User: The target is Immunity protein 51 from Actinomyces, possibly a single domain of it, and the binder is a nanobody.

Target sequence: MTIPTTPDFIRLLDSEDTGSTSCFFDADVPATADVVASLGHEPNGYFWEGVVRRLVEKGELDEPDTDPEGGMFCVYGPRPAMERLAHVLTPYLTDPRALTALVVEADAEGFDFDD

Starting design: QVQLVESGGGLVQAGGSLRLSCAASGFTVSDSSMHWYRQAPGKEREWVAAIFRKYGDRHYADSVKGRFTISRDNAKNTVYLQMNSLKPEDTAVYYCNVALRGYRRPGGSYWGQGTQVTVSS

Co-folded model of the target and the binder:
């Protein structure tokens, strides 16, 4: 099995209860939480759902089945789709400059993160 | 006021079992995802298990899969971690955690004070 280049804090786990794969992480991501706050947003699961919705809008992700909470972001789906989602999200979770660029553009266009 | 109180820890020989409880107040355990974490001395806190709100998925870290079971009792507003076939490597303080749905402000994740589990060889 090829392990994705995603950070260890992003969990990709298969569910024996439902047969789907869960992709989830604690929403207060250390590398980027300060930048999220400095941009006037909250580093919560709803912010990260907003990032996903923005990436879907830009055509970089297919729309996933999300389940955000205050302290956690979670998405469900087939394992290949969840691996792809984790890969696409990783730069925004780990690189403050990449996240800043995404958020500043989205805010300037009136995108609602609903965070 | 959201509170999480862990109990059920103790000293047990390797191969033994313990059941941890996390009694919740200030929210309904079935309305949010509930997690167990652990932290051994000098190590970073490690995720152990979760039971998710939306579809009821239960997930486990590889190190505990097949030995630990997370469950909840909605009538008692309590989450459990059944720990079987315990190993010395399971020695840690165990924490219950909720990432409350509907809370957008910082601090939307709550932690208990923890319960010590010590597994002797």
């Amino acid at each position: 099995m090829t392990i994705p280049t995603t950070p260890d804090f992003i969990r990709l786990l298969d569910s024996e209860d439902t047969g789907s794969t869960s992709c989830f992480f604690d929403a207060d991501v250390p590398a980027t939480a300060d930048v999220v706050a400095s941009l006037g947003h909250e580093p919560n699961g709803y912010f990260w759902e907003g990032v996903v919705r923005r990436l879907v809008e830009k055509g970089e992700l297919d729309e996933p089945d999300t389940d955000p909470e205050g302290g956690m972001f979670c998405v469900y789906g087939p394992r290949p789709a969840m691996e792809r989602l984790a890969h696409v999200l990783t730069p925004y979770l780990t690189d403050p400059r990449a996240l800043t660029a995404l958020v500043v553009e989205a805010d300037a266009e009136g995108f609602d993160f609903d965070d | 006021q959201v509170q999480l109180v862990e109990s059920g820890g103790g000293l047990v020989q390797a191969g033994g079992s313990l059941r941890l409880s996390c009694a919740a107040s200030g929210f309904t355990v079935s309305d949010s995802s509930m997690h167990w974490y652990r932290q051994a001395p000098g190590k970073e806190r490690e995720w152990v298990a979760a039971i998710f709100r939306k579809y009821g998925d239960r997930h486990y870290a590889d190190s505990v899969k097949g030995r630990f079971t997370i469950s909840r009792d909605n009538a008692k507003n309590t989450v459990y971690l059944q720990m079987n076939s315990l190993k010395p490597e399971d020695t840690a303080v165990y924490y219950c955690n909720v990432a409350l749905r509907g809370y957008r402000r910082p601090g939307g994740s709550y932690w208990g004070q923890g319960t010590q589990v010590t597994v002797s060889s």

How does this design sit?

Expert: Nothing here is measured: all structures and binding effects are model predictions. Residues are numbered sequentially along each chain, without an antibody scheme.

The nanobody's CDR2 and framework cover the target's strands around Leu13, Phe24 and Tyr76, while CDR3 reaches Gly70, Tyr46 and Asp114. The site is rich in acidic residues, several of them paired with binder arginines or lysine.

User: Binder Ala99 in CDR3 rests against target Gly71 and Met72. What does Ala99Tyr do?

Expert: Computed binding goes down. The tyrosine keeps those contacts, reaches Glu69 and hydrogen-bonds to target Asp26, but binder Tyr37 loses its own bond to Asp26. The large ring may simply displace an existing partner.

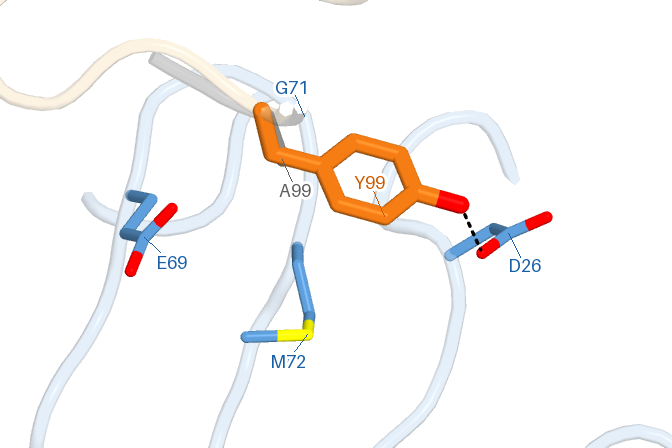
Ala99Tyr with target Asp26, Glu69, Gly71 and Met72; in close-ups the old side chain is gray, the new one orange and target residues blue. In every panel, a dashed line is a polar contact in that particular model; the text goes by what most predictions agree on, which may be fewer bonds.

User: Binder Arg58 holds target Asp17 by a salt bridge and a backbone hydrogen bond, while Ser109 grazes Gly71. What about Arg58Trp with Ser109Phe?

Expert: The modelled interaction gets much weaker, with no reliable placement of the binder. Tryptophan cannot form the salt bridge, though either mutation could be responsible.

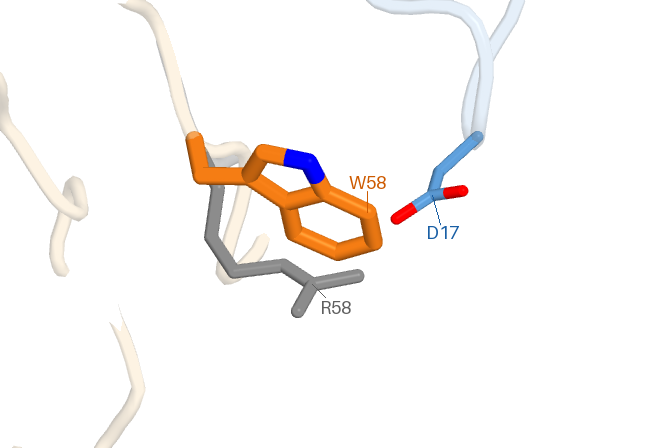
Arg58Trp with target Asp17.

User: And Tyr103Phe, where the binder's tyrosine only brushes target Tyr46 and Gly70?

Expert: It is predicted to be neutral. Phenylalanine makes the same marginal contacts, so the hydroxyl appears dispensable. The starting design remains the running best.

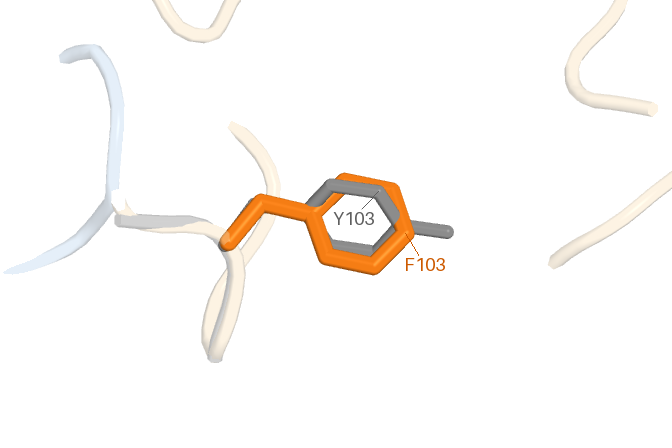
Tyr103Phe, with no target residue near enough to draw.

User: Binder Leu100 shares a backbone hydrogen bond with target Gly70, and Pro106 leans on Glu42. How does Leu100Ile with Pro106Glu fare?

Expert: Predicted binding is reduced. Ile100 loses the bond and only skims Tyr46 and Gly70, and Glu106 finds no lasting partner, although binder Ala99 gains contact with Glu69. Isoleucine's branching may shift the backbone, or target Glu42 may repel the new acid.

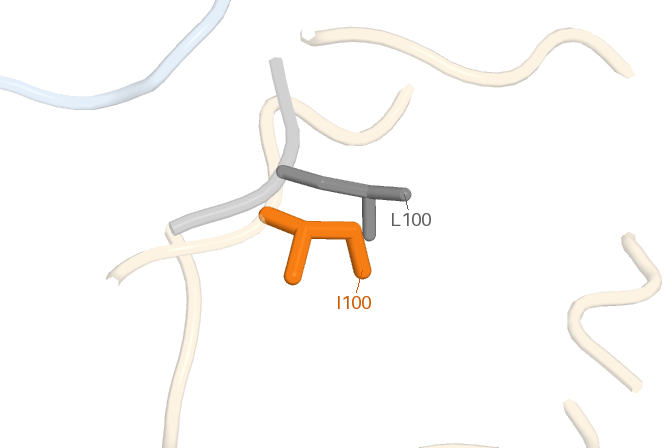
Leu100Ile, with no target residue within drawing range.

User: Binder Lys54 forms a salt bridge with target Asp65, bonds to Thr66's backbone and lies against Asp67 and Tyr76. Gly102's backbone bonds to Tyr46. What happens with Lys54Tyr and Gly102Ala?

Expert: Computed binding drops sharply, and the pose becomes uncertain. The variant removes both a positive charge among acids and a flexible glycine, and either loss could matter.

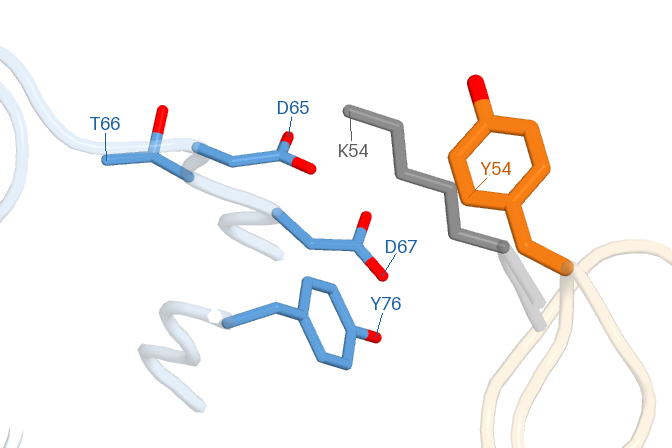
Lys54Tyr, laid onto the earlier design's pose, with target Asp65, Thr66, Asp67 and Tyr76.

User: Binder His35 has little contact with target Phe24 and Met72, while Phe52 covers both, plus Ser22, Cys74 and Tyr76. What about His35Lys with Phe52Leu?

Expert: Predicted binding is improved, making this the running best. Lys35 forms a salt bridge with Asp26 and lies along Met72, and the smaller Leu52 retains Phe24 and Tyr76. Binder His59 gains Phe24, while Gly102 and Arg104 lose their contacts with Tyr46 and Asn44. The new charge pair is a plausible cause, but neither mutation is tried alone.

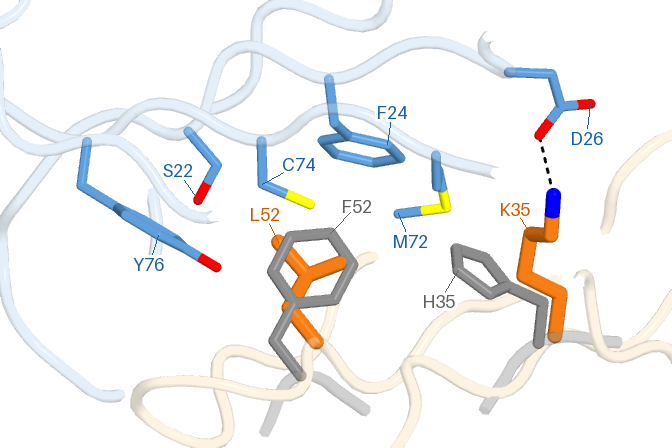
Phe52Leu and His35Lys with target Ser22, Phe24, Asp26, Met72, Cys74 and Tyr76.

User: Binder Tyr55 hydrogen-bonds to target Asp65 and sits against it and Tyr76. What if Tyr55Phe joins Arg58Gln, at the Asp17 salt bridge?

Expert: The pair is predicted to be strongly deleterious, leaving no trustworthy pose. Each mutation removes a group that engages a target aspartate, and their effects cannot be separated.

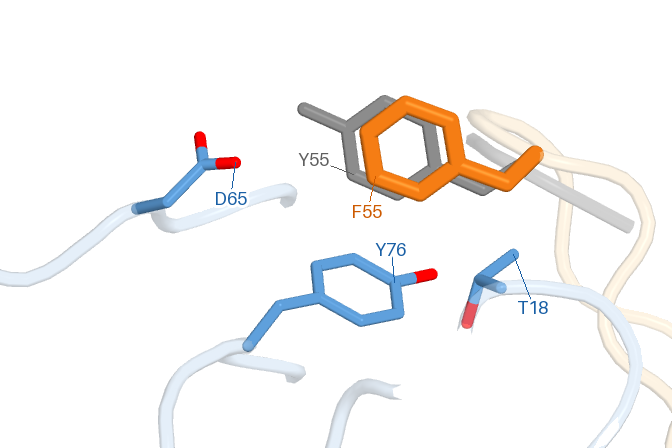
Tyr55Phe with target Thr18, Asp65 and Tyr76.

User: Binder Lys35 pairs with target Asp26, and Lys54 with Asp65, its backbone now also bonding to Asp67. What do Lys35Pro and Lys54Ala do?

Expert: Predicted binding is far weaker, and no dependable complex emerges. Neither replacement can form a salt bridge, and proline may also distort the nanobody's strand.

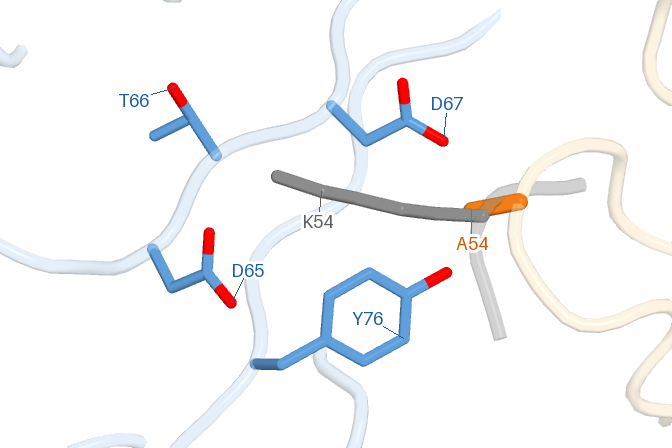
Lys54Ala with target Asp65, Thr66, Asp67 and Tyr76.

User: Binder Ser32 in CDR1 just grazes target Glu69. How about Ser32Asn?

Expert: The modelled interaction gets stronger, and Asn32 is carried forward alongside Lys35 and Leu52. Its own contact stays marginal, so it does not explain the gain. The effect may be indirect: binder Arg101 now meets Glu69, and Gly102 and Arg104 recover their backbone bonds to Tyr46 and Asn44.

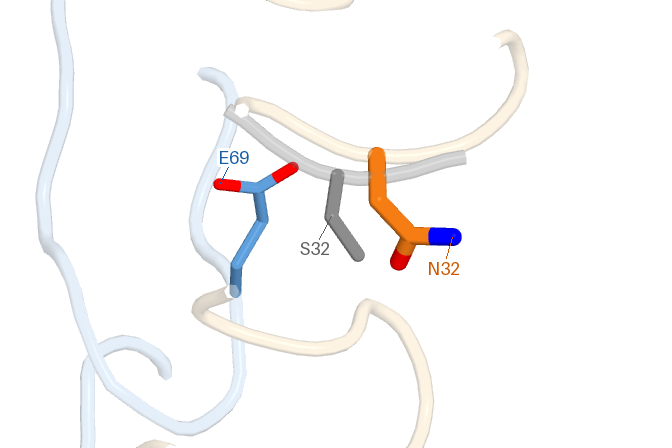
Ser32Asn with target Glu69.

User: What does Arg58Thr do alone, at the binder's link to target Asp17?

Expert: Computed binding goes down steeply. Threonine keeps no stable target contact, probably because it lacks arginine's reach and charge.

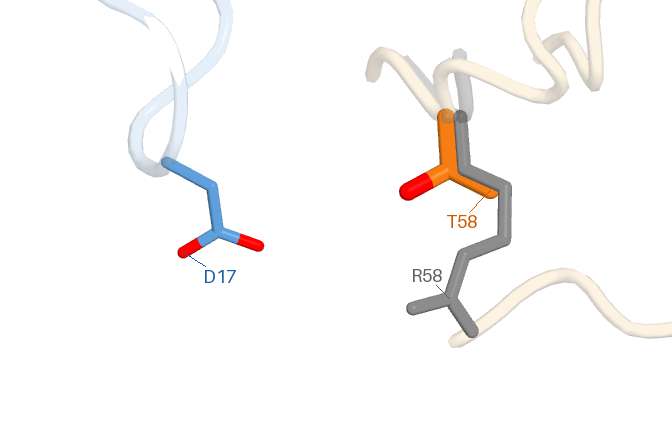
Arg58Thr with target Asp17.

User: And Gly102Leu, where the binder's backbone bonds to target Tyr46?

Expert: This is predicted to be deleterious. Leucine makes no lasting contact. Binder Arg53 and Arg101 gain contacts along target residues 68 to 70, but Tyr37 loses Asp26, Trp47 loses Phe24 and Ala99 loses Met72. The loop may need a shape that glycine adopts more easily.

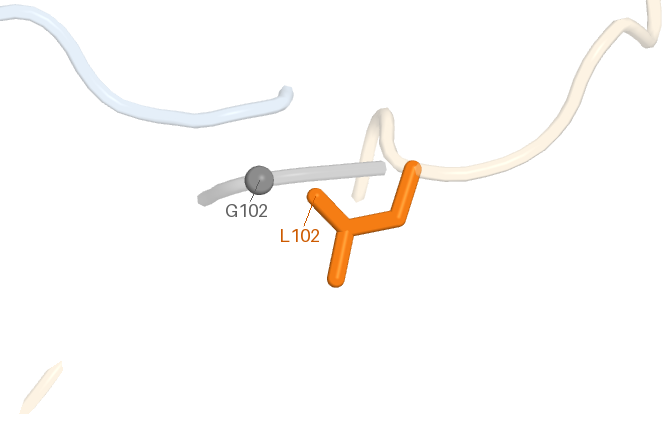
Gly102Leu, with the old binder laid onto the new pose and no target residue close enough to draw.

User: Binder Ser33 hydrogen-bonds to target Glu69 through both side chain and backbone. What about Ser33Ala?

Expert: Predicted binding is greatly reduced. Alanine keeps the backbone bond and touches Met72, but the hydroxyl's bond is gone. Contacts also shift toward target residues 68 to 70 and away from Asp26, Phe24 and Thr18, suggesting that this hydroxyl helps position the whole binder.

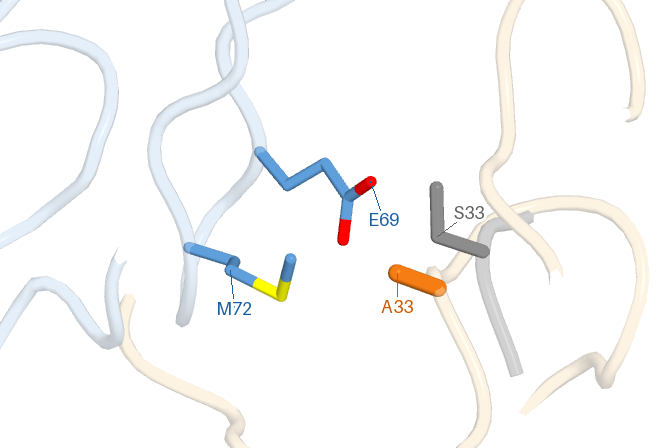
Ser33Ala with target Glu69 and Met72.

User: Binder Gly108 now shares a backbone bond with target Gly71, which Ser109 brushes. How do Gly108Phe and Ser109Arg fare?

Expert: The modelled interaction weakens greatly. Arg109 lies against Gly71 and forms a salt bridge with Asp26, and binder Arg101 forms one with Asp67. However, Phe108 has no stable contact, Lys54 loses its backbone bond to Asp67, and Ala99 loses Met72. Added charge pairs apparently cannot offset a disturbed fit, though the blame cannot be assigned to one mutation.

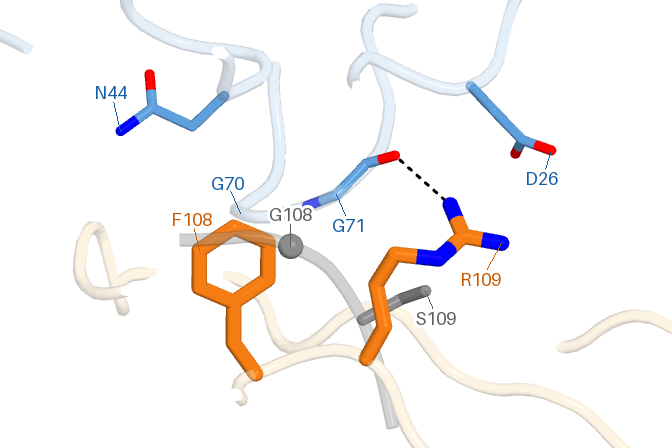
Ser109Arg and Gly108Phe with target Asp26, Asn44, Gly70 and Gly71.

User: What about Arg58Gly, removing the binder side chain that pairs with target Asp17?

Expert: Predicted binding is much weaker. The backbone bond to Asp17 survives, but the salt bridge goes, and nearby contacts rearrange, with binder Asp57 losing its bond to Ser15. Every replacement tried here removes the charge and fares far worse, which points to the salt bridge as an anchor.

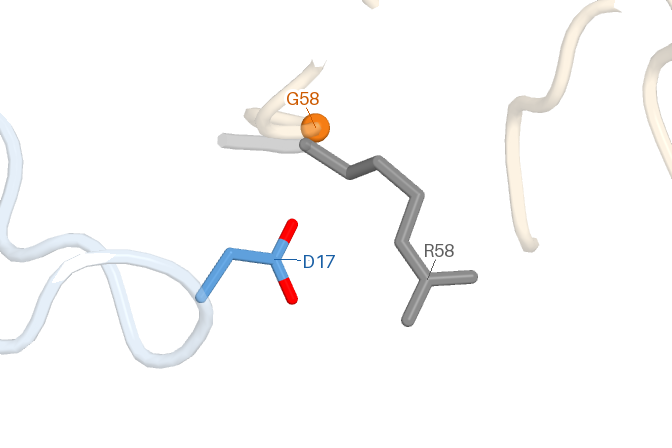
Arg58Gly with target Asp17.

User: Binder Ala50 sits against target Phe24. What does Ala50Tyr do?

Expert: Computed binding falls a long way. Tyrosine touches Arg11, Leu13 and Phe24 and hydrogen-bonds to Arg11, but binder Trp47 loses Phe24, Ala99 loses Met72 and Arg101 loses Glu69. The ring probably crowds a patch that is already filled.

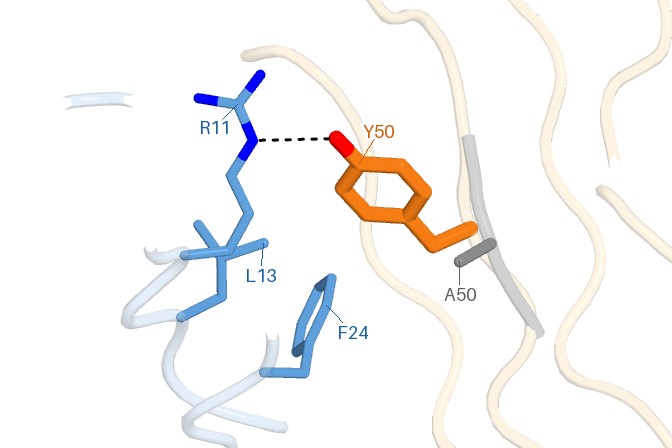
Ala50Tyr with target Arg11, Leu13 and Phe24.

User: Binder Ala99 now touches target Glu69, Gly71 and Met72, with backbone bonds to Gly70 and Gly71. Arg101 rests on Glu69. What about Ala99Pro with Arg101His?

Expert: The pair is predicted to be beneficial and becomes the running best. Both positions keep their contacts, and binder Arg53 gains one with Glu69. Proline may stiffen the loop in its bound shape, but the contacts explain little and neither mutation is isolated.

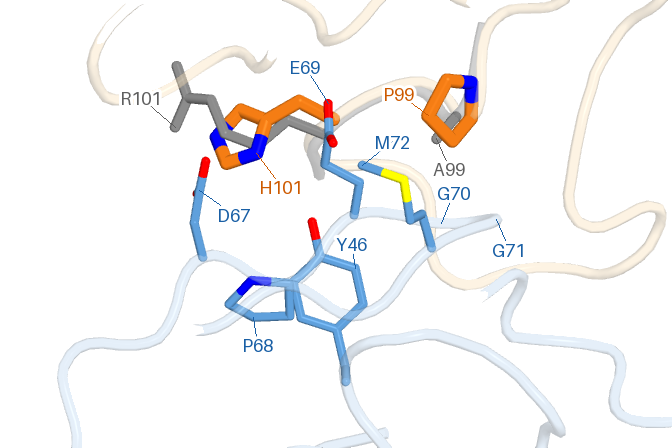
Ala99Pro and Arg101His with target Tyr46, Asp67, Pro68, Glu69, Gly70, Gly71 and Met72.

User: Which design is best overall?

Expert: The one carrying Ser32Asn, His35Lys, Phe52Leu, Ala99Pro and Arg101His. Its predicted binding is far stronger than the starting design's, and its interface is modelled with confidence.

Final design: QVQLVESGGGLVQAGGSLRLSCAASGFTVSDNSMKWYRQAPGKEREWVAAILRKYGDRHYADSVKGRFTISRDNAKNTVYLQMNSLKPEDTAVYYCNVPLHGYRRPGGSYWGQGTQVTVSS

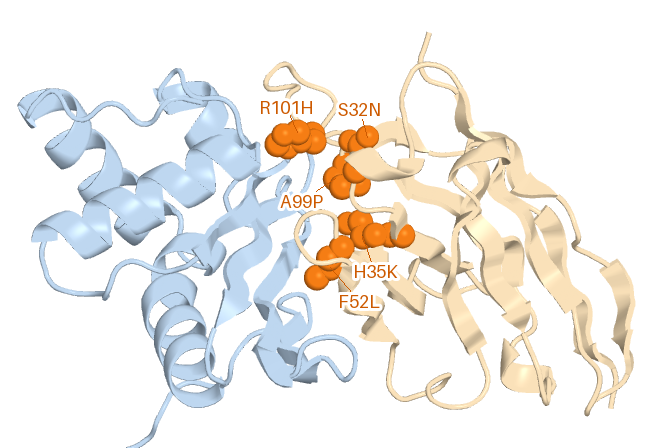
The final complex, with the target pale blue, the binder pale orange and side chains that differ from the start as orange spheres.

User: What does this target want from a binder?

Expert: The predictions favor well-placed partners for its acids. The clearest cases are binder Arg58 for target Asp17 and the Ser33 hydroxyl for Glu69. Paired mutations also support Lys35 for Asp26, and Lys54 and Tyr55 for Asp65. Binder Arg53 and Arg104 pair with Asp67 and Asp114, though neither is varied.

Over target Phe24, the favored arrangement is a small Ala50 among binder Trp47, Leu52 and His59. In CDR3, the predictions favor a compact residue at 99, Leu100, and glycines at 102 and 108, preserving backbone bonds to target Gly70, Gly71 and Tyr46.

They disfavor removing the charge at binder position 58 or the hydroxyl at 33, and adding bulk at 50 or 102 or a large ring at 99. Here, a new contact that displaces existing ones tends to lower predicted binding.